Q: The target is a MarR family transcriptional regulator from Bacillales, or possibly one domain of it: MGVDERNARGGFPRKEGERADRREAGEGGGWAIAEEVEWHLRHVSALLKQKGRELLQETPLTPPQFIALQWLKEAGNLTIGELSAKMYLANSTVTDLVDRLERGGYVRRVRASHDRRVVRVELLEAGRTIIDEVIRRRQAYLAGLLRRFSPEEAEQLRRLLARLHAEMLREFESGRPVHRDD

The starting design is a 66-residue minibinder: LEELHRLHREFLRLRENGAPPAEIEAVMQQFHEAGQRAAKVVSEEDKQEFADVNMDFGDKVWDYEN

In silico complex, binder last:
Amino acid sequence: MGVDERNARGGFPRKEGERADRREAGEGGGWAIAEEVEWHLRHVSALLKQKGRELLQETPLTPPQFIALQWLKEAGNLTIGELSAKMYLANSTVTDLVDRLERGGYVRRVRASHDRRVVRVELLEAGRTIIDEVIRRRQAYLAGLLRRFSPEEAEQLRRLLARLHAEMLREFESGRPVHRDD
Amino acid sequence: LEELHRLHREFLRLRENGAPPAEIEAVMQQFHEAGQRAAKVVSEEDKQEFADVNMDFGDKVWDYEN
């Protein structure tokens, strides 16, 4: 249990080893909601990750190959060294990944016009297509689930998740070190 | 090579225990740096194991990031 420390609740204690019950449901209402929201967010996230891996298994890509293509899509192109640093892998390992991706037609190597010793890896249309298809299938999975919701419920879910996301981002930004040399 | 296996295990342990993101990312960076050093000296006998541990780590990083 990566464990958590919080919260036990279930039974778990609190401090007094008590039943902390709801003595005053009004006072416990906010905490109970937070506890349930945390549980659902953690479990829904885990199920989405599992579904994402299942969908990837229907492609010829391994997870590291998918990560490499995502970075190339976001950056446009990268050297092997840059890609290796983003992936936390050795250059030779990323070279092997790129070789396999190039043989599959998903990327190609190009030499920089200003310095031919610089070789960058560029995403090809087939690589963009396979990444977009995995993303599309994940979205289609959610769309299928949301069809069981009313349109009003689905819209409310969207708005509330967006609001939670924004509040969390604001919290992380306010907690950042003041002088970061990024 | 043994260092890479150790760091891989430490990464998994930190994730399982809910360690702070900065601590997890530090181990990821240590794995990257150790892998770069090991790549320069890995023997022919160990090349497959080196490739495998890097690929397995990349697979687990996908789970962490996605």

Where do the two meet?

A: The binder's second helix lies along the target's Ser84 to Asn91, a stretch that includes the loop of Tyr88, Leu89 and Ala90. Its third helix reaches that loop and a helical surface carrying the target's Arg53, Pro63, Pro64, Ile67, Thr93 and Leu97. Every structure and outcome here is computed, not measured in a lab. Each edit is made on the best design so far, called the template.

Q: With A39I, is binding to the target tightened or loosened?

A: Loosened, by the look of the prediction. Ala39, in the binder's second helix, only grazes the target's Ser92. With isoleucine, the complex cannot be placed reliably. A bulky, branched side chain may not fit beside that polar residue.

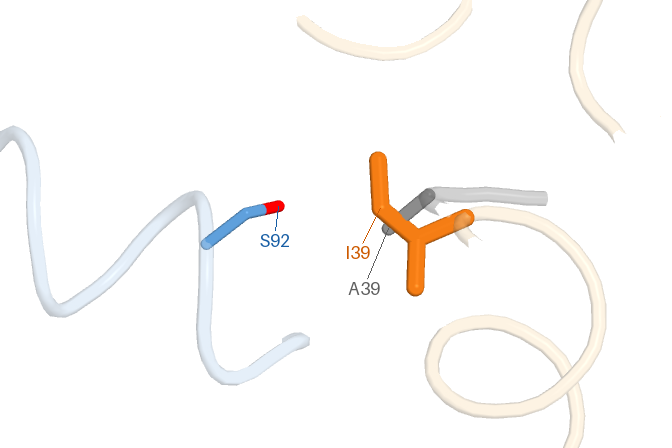
A39I near the target's Ser92, with the old side chain gray, the new one orange and target residues blue. Only one of the repeated predictions is pictured each time, with dashes for its possible hydrogen bonds; the text counts only contacts that most of the models share.

Q: Tell me what N17R does to affinity for the target.

A: It leaves predicted affinity about unchanged. Neither asparagine nor arginine at this spot in the binder's first helix keeps up a contact with the target, so the added charge seems to have no partner.

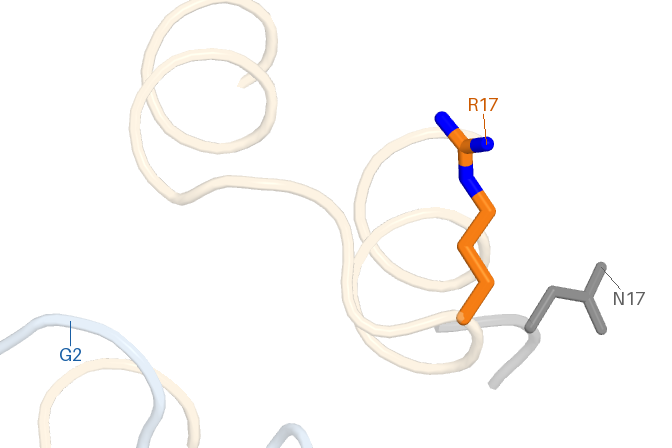
N17R, shown with the target's Gly2.

Q: If the template acquires E65M, which way does binding move?

A: Upward, the prediction suggests. Glu65, at the end of the binder's third helix, merely brushes the target's Tyr88. Methionine instead rests against the target's Ile67 and Trp71, a nonpolar patch that plausibly suits a flexible, greasy side chain better than a carboxylate. E65M joins the template.

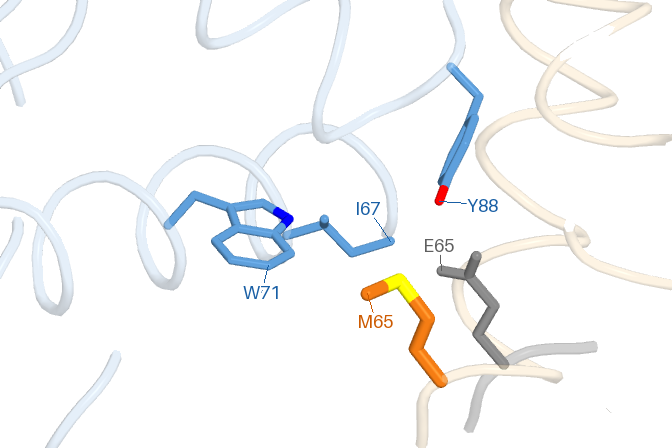
E65M with the target's Ile67, Trp71 and Tyr88.

Q: Is the D63E variant a stronger or weaker binder than the template?

A: Weaker, as modelled. The binder's Asp63, in the third helix, forms a salt bridge with the target's Arg53 and a backbone hydrogen bond with its Lys49. Glutamate yields no dependable binding arrangement. The charge is the same, so the extra methylene may put it in the wrong place.

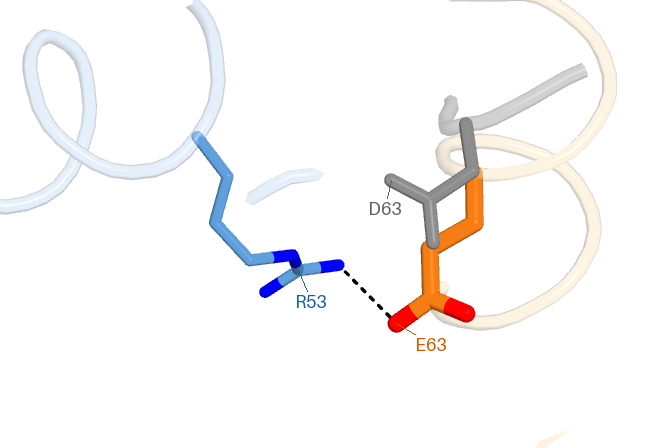
D63E beside the target's Arg53.

Q: Choose one label for E25P: beneficial, detrimental or neutral.

A: Detrimental, by a large predicted margin. The binder's Glu25 has only a glancing contact with the target's Tyr88, yet with proline the docking becomes uncertain. Proline lacks the amide hydrogen that helical hydrogen bonds need, so it may distort the second helix, which holds Met28, His32 and Gln36 against the target.

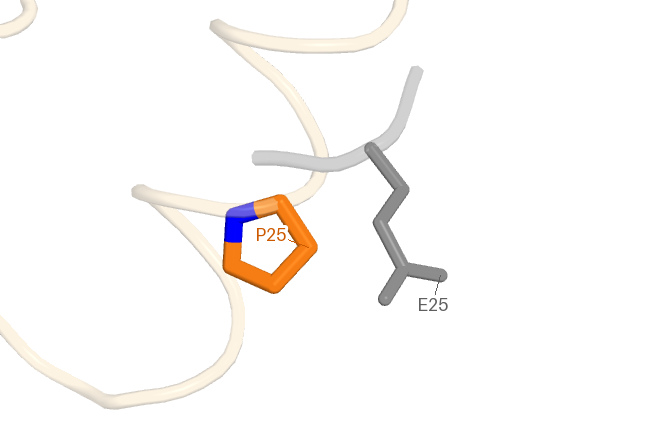
E25P, with no target residue near enough to be drawn.

Q: Does M55V tighten or loosen binding?

A: It appears to loosen it in the prediction. Met55 extends from the binder's third helix to the target's Thr93 and Leu97, and the valine design has no trustworthy placement. Valine is also nonpolar, but it probably lacks the reach, and its branching is less comfortable in a helix.

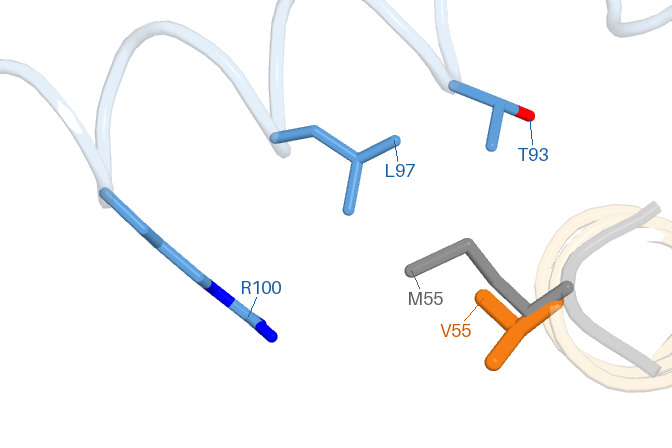
M55V with the target's Thr93, Leu97 and Arg100.

Q: Tell me how N17D affects affinity.

A: Computed affinity stays about the same. Aspartate makes no lasting contact with the target, just like asparagine and arginine. This first-helix position seems indifferent to charge.

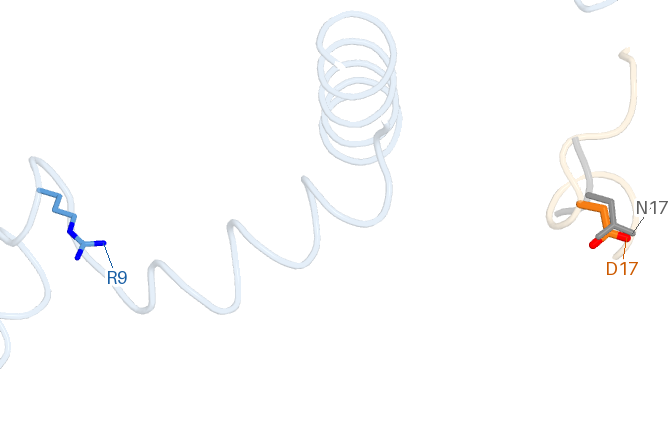
N17D, shown with the target's Arg9.

Q: Suppose the template takes on N54Q. Where does binding go?

A: Most likely up, according to the prediction. Asn54, in the binder's third helix, hydrogen-bonds to the backbone of the target's Ala90 and lies against Thr93. Glutamine keeps both, adds a hydrogen bond to Thr93 and touches Leu89, although the binder's Met55 loses its own contact with Thr93. The longer amide seems to span this partly polar spot better. N54Q is carried forward alongside E65M.

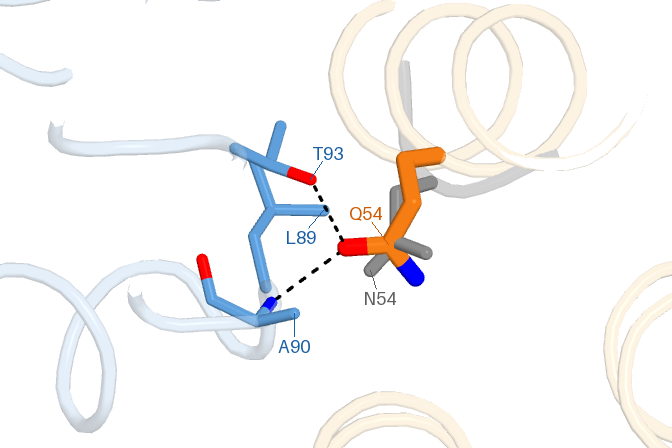
N54Q with the target's Leu89, Ala90 and Thr93.

Q: Is the G35S variant stronger or weaker than the template?

A: Neither; it is predicted to be about on par. Gly35, in the binder's second helix, hardly reaches the target's Ala90. Serine sits against it, but the neighboring Gln36 gives up its nonpolar contact with that same residue. The edit is not kept.

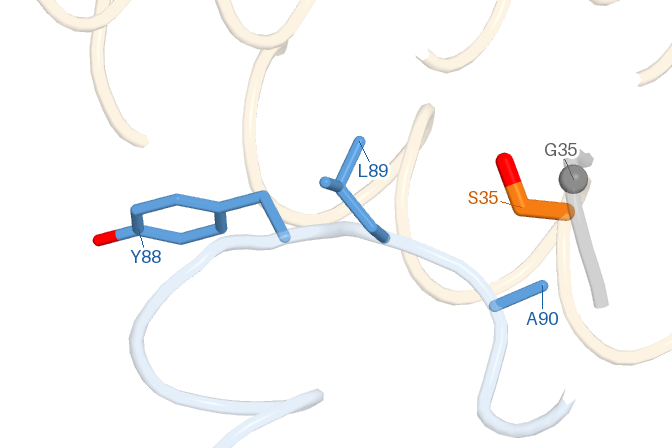
G35S with the target's Tyr88, Leu89 and Ala90.

Q: Would you call D59F beneficial, detrimental or neutral?

A: Detrimental, as computed. Asp59, in the binder's third helix, makes a salt bridge and a backbone hydrogen bond with the target's Arg53, and leans on Pro63. Phenylalanine retains only Pro63. The binder's Trp62 also loses the target's Gly52, and Met65 loses Ile67. An uncharged ring is probably a poor substitute for an acid facing arginine.

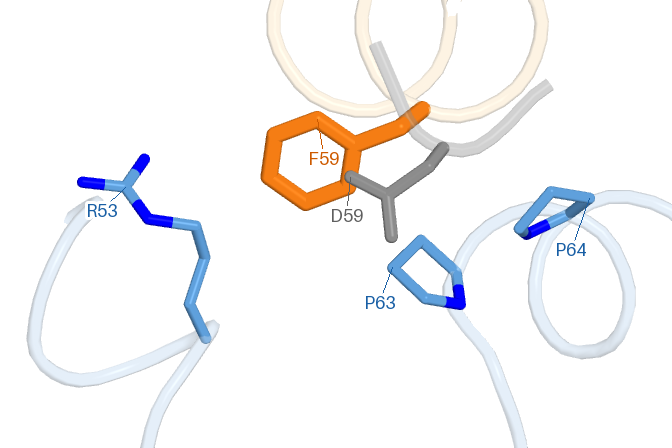
D59F with the target's Arg53, Pro63 and Pro64.

Q: With W62Y, does binding get tighter or looser?

A: Tighter, judging by the prediction. Trp62, in the binder's third helix, nestles among the target's Gly52, Arg53, Leu56, Pro63 and Ile67. Tyrosine gives up Gly52, keeps the rest and reaches Phe66. Nearby, the binder's Asn66 gains a hydrogen bond to the target's Arg138, while Met65 parts from Trp71. The smaller ring may settle better into this largely nonpolar pocket. The template now carries E65M/N54Q/W62Y.

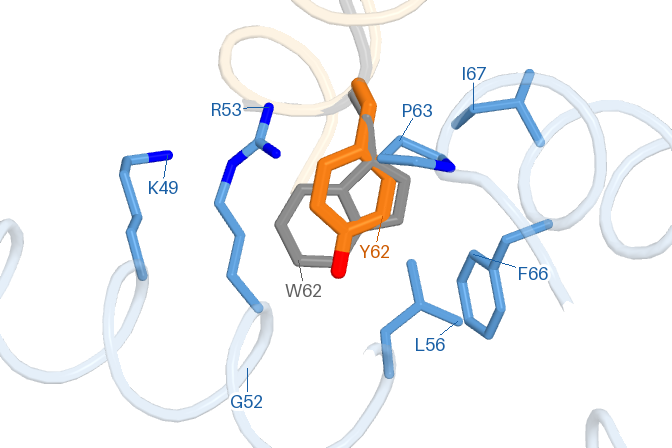
W62Y with target residues including Arg53, Leu56, Pro63, Phe66 and Ile67.

Q: Tell me what G35S does to affinity on this template.

A: It leaves modelled affinity essentially where it was. Serine again firms up glycine's faint contact with the target's Ala90, this time at no cost to the binder's Gln36. That suggests the added contact is worth little in itself. Gly35 stays.

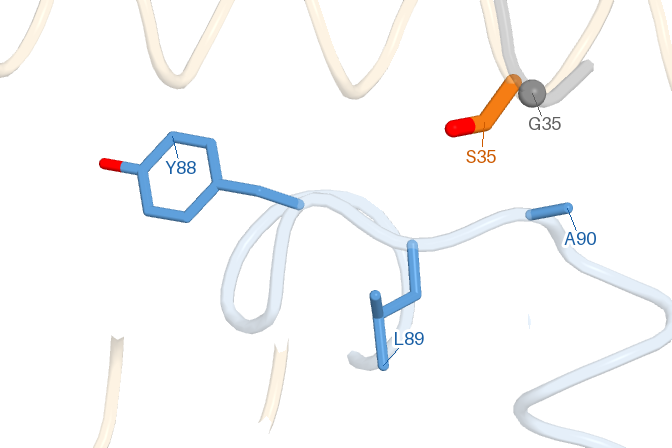
G35S on the updated template, with the target's Tyr88, Leu89 and Ala90.

Q: If the template picks up G58F, in which direction does binding shift?

A: Sharply downward, in the prediction. Gly58, in the binder's third helix, just skims the target's Pro64 and Leu89. Phenylalanine presses on both, plus Pro63, Ile67 and Met87. The binder's His32 and Met55 also pick up Leu89, and His32 hydrogen-bonds to Ser84. However, the binder's Asp59 loses its backbone hydrogen bond with Arg53 and its contact with Pro63, and Arg15 moves away from the like-charged target Lys49. Those changes hardly account for so large a drop, but the ring may wedge the helix out of its preferred position.

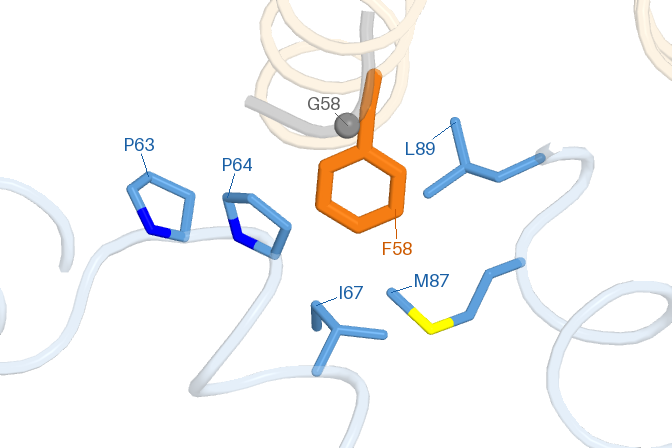
G58F with the target's Pro63, Pro64, Ile67, Met87 and Leu89.

Q: Is the G58A variant a stronger or weaker binder than the template?

A: About equal, as predicted. Alanine makes fuller contact with the target's Pro64 and Leu89 than glycine does, while the binder's Asp59 slips off Pro63. The gap seems to have room for a methyl group but not a ring. The template keeps Gly58.

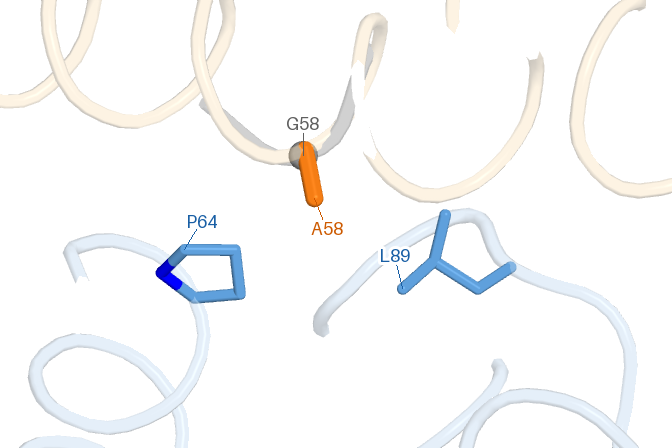
G58A with the target's Pro64 and Leu89.

Q: Pick a label for Q29K: beneficial, detrimental or neutral.

A: Neutral, by the prediction. Glutamine and lysine at this second-helix position both only graze the target's Tyr88. The binder's Pro21 newly meets the target's Phe172, and His32 meets Leu89, with no evident benefit. The template is unchanged.

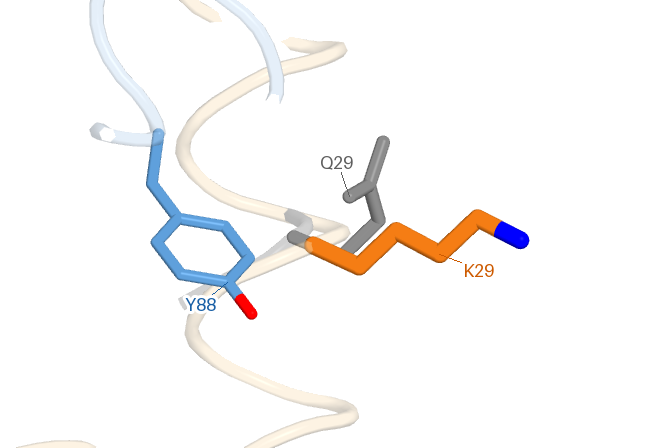
Q29K beside the target's Tyr88.

Q: Which design comes out best overall?

A: The one carrying E65M/N54Q/W62Y, which is predicted to bind far better than the start and has a confidently modelled interface: LEELHRLHREFLRLRENGAPPAEIEAVMQQFHEAGQRAAKVVSEEDKQEFADVQMDFGDKVYDYMN

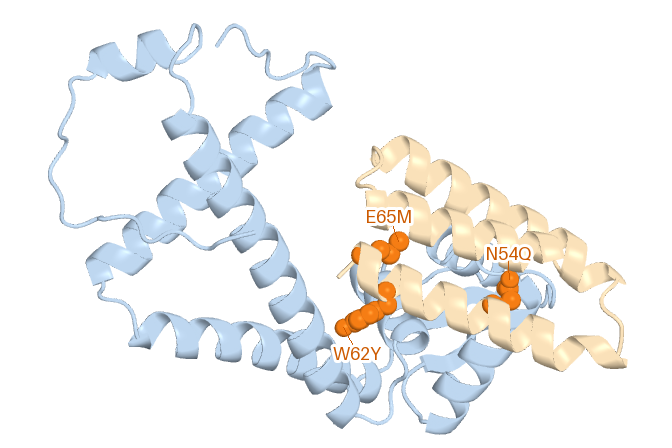
The whole final complex, with the target pale blue, the binder pale orange and the side chains that differ from the start as orange spheres.

Q: What does this target want from a binder?

A: The predictions favor a third helix that combines well-placed acids with nonpolar contacts. The binder's Asp59 and Asp63 pair with the target's Arg53, and at 63 the shorter acid is preferred. Tyrosine at 62 suits the pocket around the target's Leu56, Pro63, Phe66 and Ile67. Methionine is favored at 65, against Ile67, and at 55, against Pro64. Glutamine at 54 links the target's Ala90 backbone with Thr93.

The target's Tyr88 to Asn91 stretch is also held by the binder's Met28, His32, Gln36 and Phe50, though no edit tests those residues. Positions 17 and 29 tolerate the charges tried, and 35 accepts serine without gain.

The predictions disfavor bulk at 39 and 58, a ring in place of the acid at 59, a short branched side chain at 55 and proline at 25. They favor side chains whose length and chemistry fit the site over those that simply touch more of the target.